Biochemist: What is the starting design, and how does it sit on its target?

The target is rubrerythrin from Gammaproteobacteria: MSSDQSRIIESLVEFLAHALELEEASVEHYEELADSMEIHNNPQVAELFRRMAGFSQEHANQVRVRAEGLELPEISPWEFKWTCPGSPESSCMEEAHYLMNTAQALQIALFNEIRGRDFYLQVAETSPDVNVRWQAQEMVEEEALHVKMLEEWLQEVEVEVETPLEDLDPPNSPE

The starting minibinder is: PPRFSRETLLEMLRFLYELKQEFIKFVEDYLAENGGGDEDVEEFVEFARAIMRFFNELEFFILEELARQ

Co-folded model of the target and the binder:
């Protein structure tokens, strides 16, 4: 399965089918992360993940509009299932609920948004169809917005966790 | 202090998504009528990317404002 991750997408209908599966997986997984954050009394990050699910749902709706009148092929959804950084197995979402903290949840979301962006980038670089390449590049830029937003949230959380102390590393100080 | 209320930002975001959708449809219609891989199509695609980049910058500013409220 891993050797077929870089297939060439040649038609708009195949691209739309993959895009739809990717966006619907994101909705599901963001809702799961949001539920976990509420259970762990982190309502601010739960709200962020609910908004991210909403953004992914809007993207899925846009793909459905573009697909009206087209017959989309079935695509296996397993290749868009979210995984954890450093764990190639897809079971991490089940295990992470026990002690998942805010930073871990943001890291999982960020990692998988990057995987989604990389999927679209590969399509934009390899498809022979100009319409497919253009639409894939548009999706790269949409996913990049999510990546940038998650990076900013993660940076704020990591700073708060790491530093009540005044003794900072030299790179954080002006020379 | 916030420049816009939460509800105003959400309305701006919804309007921006509508603009993006209509522009994407315009590009799709153009490519469907003019798809042939010539230089004019490539120049049009670069123009479309520039327009979408501008829309995406606006989207990011709105998302940043919402995230801080």
């Amino acid at each position: 399965m891993s050797s077929d991750q870089s297939r060439i997408i040649e038609s708009l209908v195949e691209f739309l089918a993959h895009a739809l599966e990717l966006e619907e997986a994101s909705v599901e997984h963001y809702e799961e992360l949001a539920d976990s954050m509420e259970i762990h009394n982190n309502p601010q990050v739960a709200e962020l993940f609910r908004r991210m699910a909403g953004f992914s749902q809007e993207h899925a709706n846009q793909v459905r509009v573009r697909a009206e009148g087209l017959e989309l092929p079935e695509i296996s959804p397993w290749e868009f299932k979210w995984t954890c950084p450093g764990s190639p197995e897809s079971s991490c979402m089940e295990e992470a609920h026990y002690l998942m903290n805010t930073a871990q949840a943001l890291q999982i979301a960020l990692f998988n948004e990057i995987r989604g962006r990389d999927f679209y980038l590969q399509v934009a670089e390899t498809s022979p169809d100009v319409n497919v390449r253009w639409q894939a590049q548009e999706m790269v830029e949409e996913e990049a917005l999510h990546v940038k937003m998650l990076e900013e949230w993660l940076q704020e959380v990591e700073v708060e966790v790491e530093t009540p102390l005044e003794d900072l590393d030299p790179p954080n100080s002006p020379e | 202090p916030p420049r816009f209320s939460r509800e105003t930002l959400l309305e701006m975001l919804r309007f921006l998504y509508e603009l993006k959708q209509e522009f994407i449809k315009f590009v799709e219609d153009y490519l469907a009528e003019n798809g042939g891989g010539d230089e004019d199509v490539e120049e049009f695609v670069e123009f479309a990317r520039a327009i979408m980049r501008f829309f995406n910058e606006l989207e990011f500013f709105i998302l940043e404002e919402l995230a801080r409220q």

Structural biologist: Every structure and binding outcome here is computed, with no experiment behind it. The binder lays two helices against the target's helices. Its I24, V27, V45 and A48 surround target W134, while its K20 and E28 form salt bridges with target E142 and R66.

Biochemist: Take F60->D + L63->V. Binder F60 packs on target L145 and M149, and L63 on M149. What is the binding consequence, in brief?

Structural biologist: A predicted decline. No reliable pose emerges, possibly because aspartate puts a charge against a greasy patch.

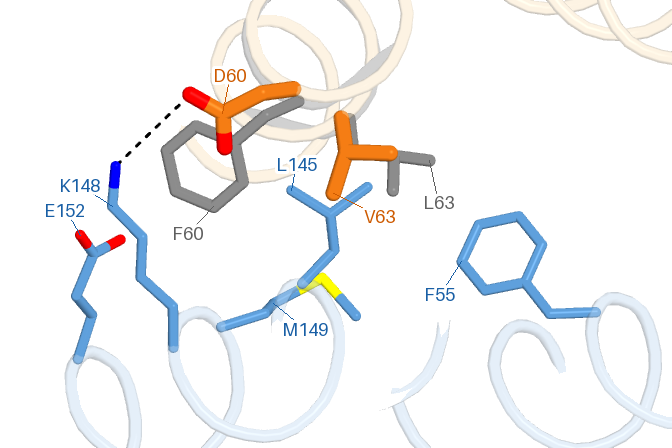
F60->D + L63->V near target L145 and M149, with old side chains gray, new ones orange and target residues blue. Each close-up shows one of several predicted models, with close polar atoms joined by dashes; the text goes by what most predictions agree on, which may be fewer bonds.

Biochemist: Binder L31 rests on target V130 and N131, and L66 grazes target R51. What would you expect L31->S + L66->T to do?

Structural biologist: Probably weaken binding greatly. The placement becomes uncertain. Both mutations trade leucine for a small polar residue, so lost hydrophobic packing is a plausible cause.

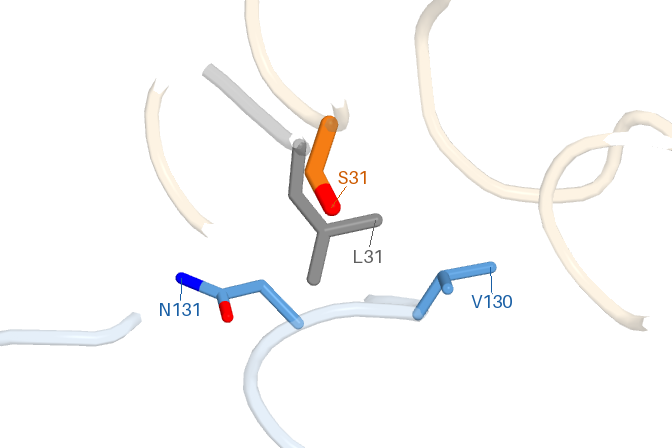
L31->S beside target V130 and N131.

Biochemist: V27->A + L31->V + E64->L alters the binder's contacts with target W134 and V130, and removes an acid near target E152. Tighter or looser than the running best?

Structural biologist: Much looser, by prediction, with no dependable pose. Any relief from charge repulsion may be outweighed by shortening two packing side chains.

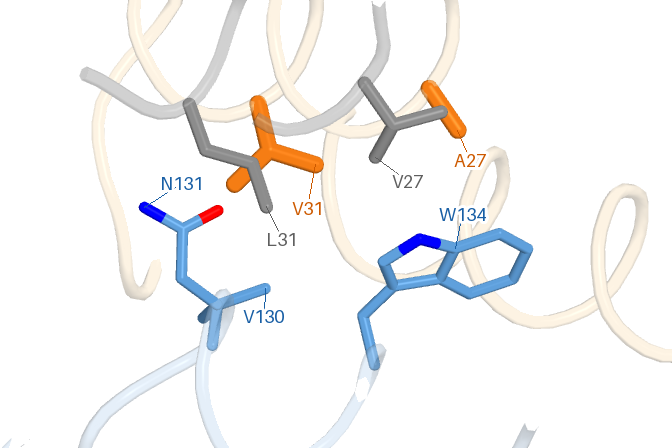
V27->A + L31->V with target V130, N131 and W134.

Biochemist: Binder V45 leans on target W134, and N56 on target L145. Your short verdict on V45->M + N56->L?

Structural biologist: A steep predicted decline. The model cannot place it convincingly. Methionine might crowd W134, or leucine might suit the nearby target glutamates poorly.

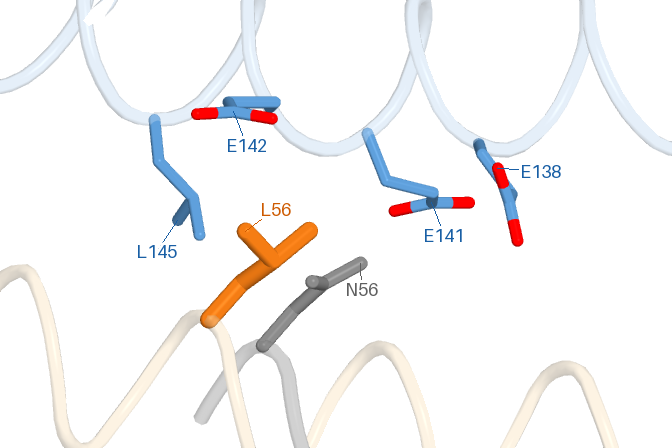
N56->L among target E138, E141, E142 and L145.

Biochemist: What should K20->L + L63->I do to binding? The binder's lysine pairs with target E142, and its leucine touches target M149.

Structural biologist: Probably weaken it sharply. The pose is unresolved. Leucine cannot form that salt bridge, though the isoleucine may share the blame.

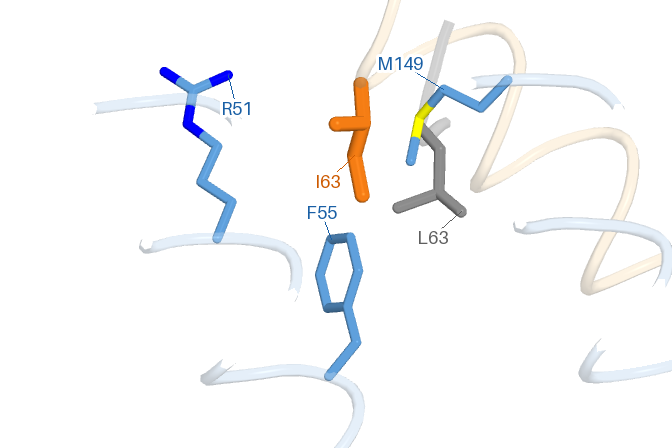
L63->I, laid onto the earlier design's pose, near target R51, F55 and M149.

Biochemist: Binder E28 pairs with target R66 and hydrogen-bonds to Q135, while binder V41 skims target V130. Is E28->N + V41->W tighter or looser?

Structural biologist: Looser, the prediction says, and without a trustworthy pose. Asparagine gives up the charge pair and tryptophan adds considerable bulk; either could matter.

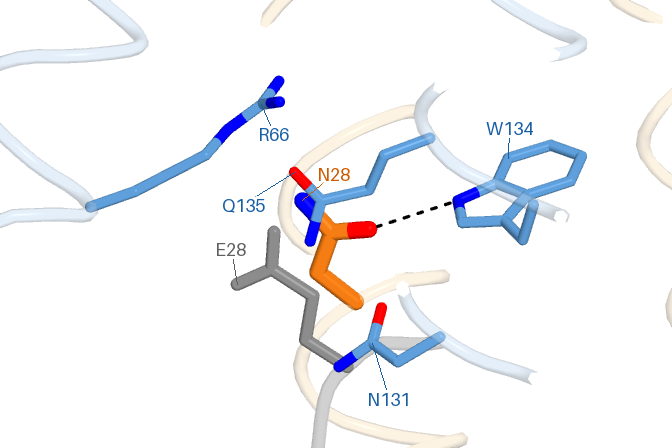
E28->N with target R66, N131, W134 and Q135.

Biochemist: Binder Y17 lies against target E58, and K20 pairs with target E142. How would you sum up Y17->D + K20->A?

Structural biologist: A large predicted decline. No clear arrangement appears. Adding an acid and removing a base likely both work against this acidic surface.

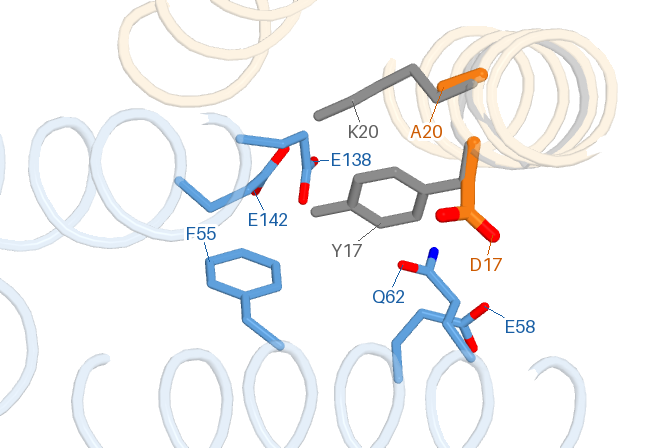
Y17->D + K20->A, laid onto the earlier design's pose, near target E58, Q62 and E142.

Biochemist: What do you expect from L66->Y + A67->Y? These binder positions brush target R51 and pack on target W153, respectively.

Structural biologist: Probably weaker binding. With the pose in doubt, I can only guess that two large rings are hard to accommodate.

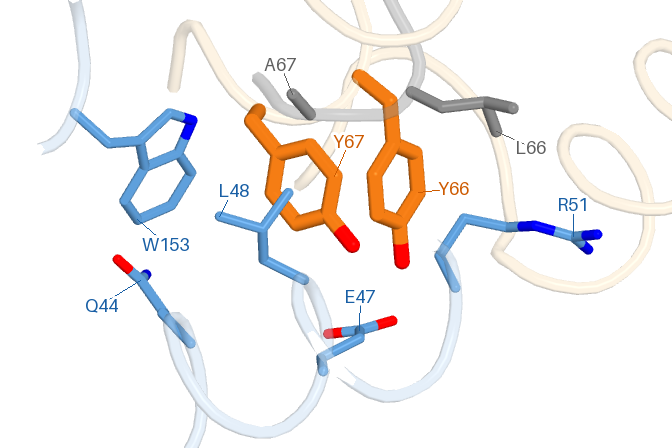
L66->Y + A67->Y near target E47, R51 and W153.

Biochemist: Binder L13 has no steady contact, L31 covers target V130 and N131, and R49 meets target Q137. Does L13->I + L31->P + R49->Y bind more tightly or more loosely?

Structural biologist: Far more loosely, as modelled, with no settled pose. Proline could distort the first helix. Each L31 replacement has fared badly, though always alongside other mutations.

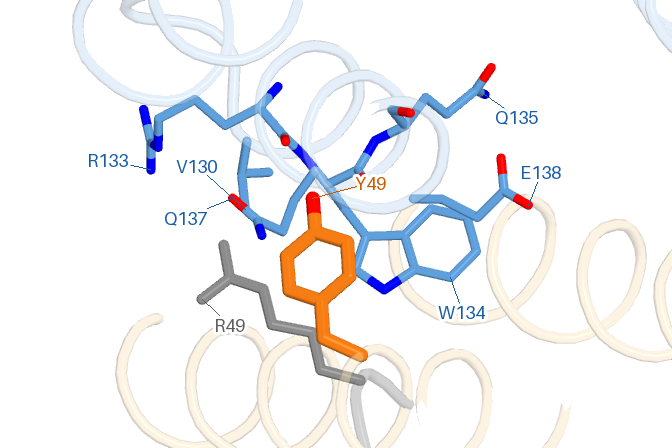
R49->Y, laid onto the earlier design's pose, near target R133, W134 and Q137.

Biochemist: Binder N56 touches target L145, L63 touches M149, and R68 pairs with target E156. What is the consequence of N56->R + L63->V + R68->K?

Structural biologist: A predicted improvement, making this the running best. R56 forms a salt bridge with target E138 and packs on E141 and E142. V63 sits on target R51 and F55, while K68 keeps the E156 pairing and reaches Q44 and W153. Binder K20 switches from target E142 to E58. Arginine's fit to the acidic cluster may explain the gain, but no design isolates it. L63->V also appeared in a losing design, so context seems to matter.

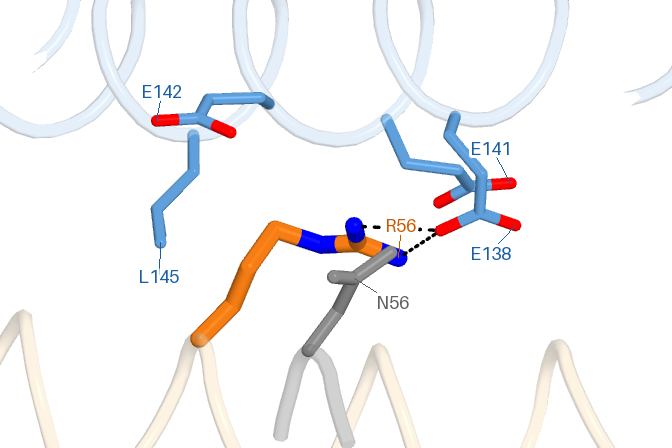
N56->R among target E138, E141, E142 and L145.

Biochemist: In that design, binder I24 only grazes target Q62, and E28 pairs with R66 and packs on W134. What might I24->V + E28->T do?

Structural biologist: Probably strengthen binding, and both mutations carry forward. V24 packs on target R66 and W134. T28 hydrogen-bonds to Q135 and, through a backbone contact, to N131. Binder K20 returns to target E142. The compact, branched side chains may let the helix seat better, offsetting the lost R66 salt bridge.

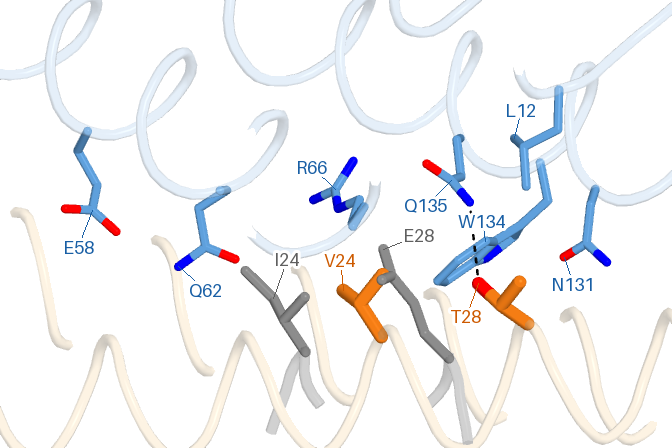
I24->V + E28->T with target R66, N131, W134 and Q135.

Biochemist: Binder V45 now just brushes target W134, and F54 has no steady contact. Is V45->I + F54->A tighter or looser than the running best?

Structural biologist: Tighter, by prediction, so it takes over. I45 lightly touches target V130 and W134, A54 makes no lasting contact, and binder M52 gains packing on W134. These small shifts do not clearly explain the result.

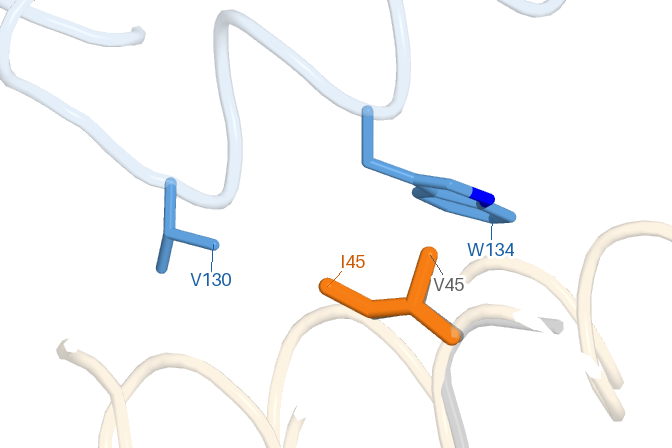
V45->I beside target V130 and W134.

Biochemist: Binder Y17 packs on target E58, T28 bonds to N131 and Q135, and F60 skims M149. Your verdict on Y17->A + T28->S + F60->Y?

Structural biologist: A predicted decline. Y60 packs on target L145 and M149, but A17 hardly reaches E58 and Q62, and S28 keeps only a hydrogen bond to N131. The losses along the first helix may outweigh the added packing.

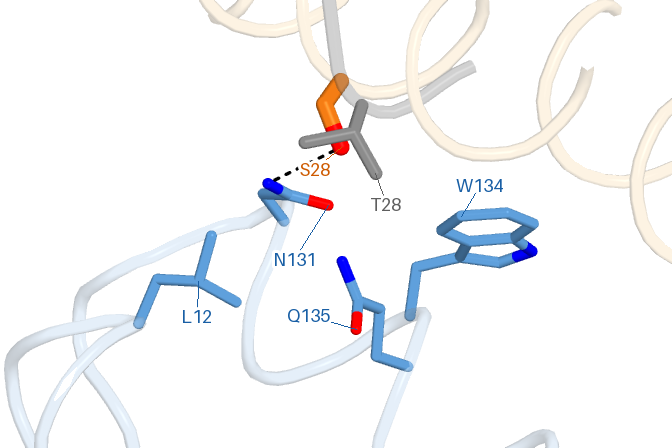
T28->S with target N131, W134 and Q135.

Biochemist: Binder R56 pairs with target E138, and V63 rests on R51 and F55. What would R56->W + V63->A do to affinity?

Structural biologist: Probably weaken it greatly. W56 packs on the same target residues and hydrogen-bonds to E142, and A63 still meets R51 and F55, but the E138 salt bridge is gone. Packing seems a poor substitute for charge here, although the smaller alanine could contribute.

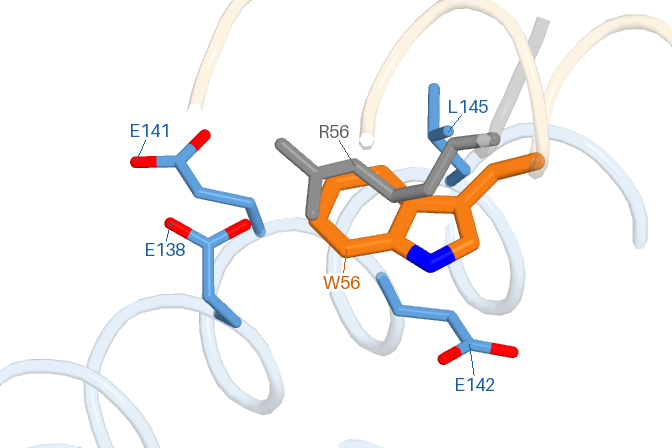
R56->W against target E138, E141, E142 and L145.

Biochemist: Binder K25 has no steady partner, and T28 engages target N131 and Q135. Tighter or looser with K25->E + T28->S?

Structural biologist: Neither; predicted affinity roughly matches the running best, which stays. E25 grazes target V65, and S28 bonds only to N131. Serine appears tolerable, hinting that Y17->A or F60->Y caused the earlier drop, unless E25 compensates here.

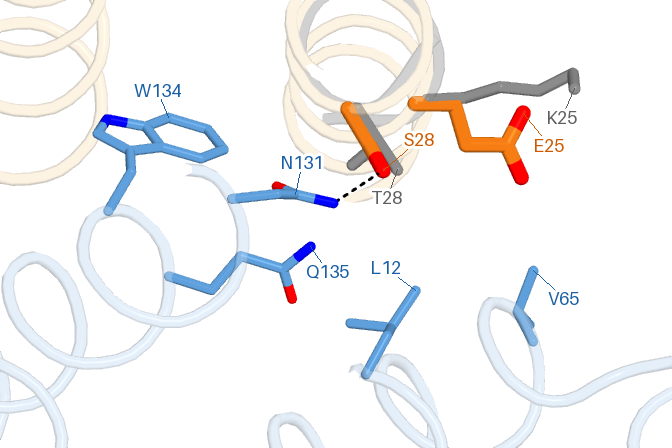
K25->E + T28->S near target V65, N131 and Q135.

Biochemist: Which design is best overall?

Structural biologist: The one carrying I24->V + E28->T + V45->I + F54->A + N56->R + L63->V + R68->K. It is predicted to bind far better than the start, with a confidently modelled interface.

Its sequence is: PPRFSRETLLEMLRFLYELKQEFVKFVTDYLAENGGGDEDVEEFIEFARAIMRAFRELEFFIVEELAKQ

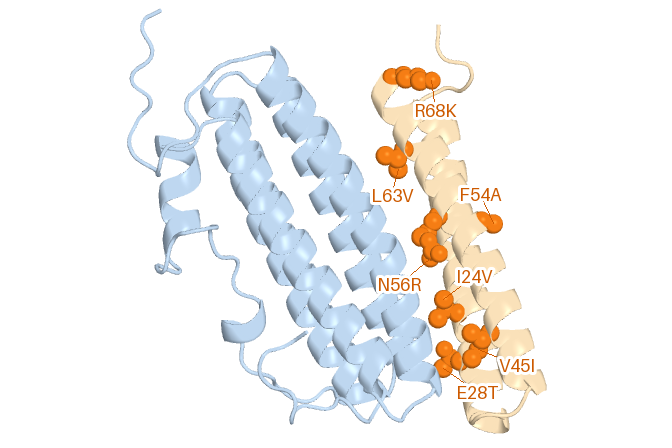
The final complex, with the target pale blue, the binder pale orange and side chains that differ from the start as orange spheres.

Biochemist: So what does this target want from a binder?

Structural biologist: The predictions favor hydrophobic side chains around target W134, supplied by binder V24, V27, L31, A48 and M52. They favor positive charges at binder 20 and 56, facing target E142 and E138, and a small hydroxyl-bearing residue at 28 beside target N131. Binder Y17 against target E58 and V63 against R51 and F55 extend the interface.

They argue against shortening L31 or making it proline, neutralizing 20 or 56, putting aspartate at 17 or 60, and placing bulky rings at 41, 66 or 67. Since every design combines mutations, each single-position preference remains an inference.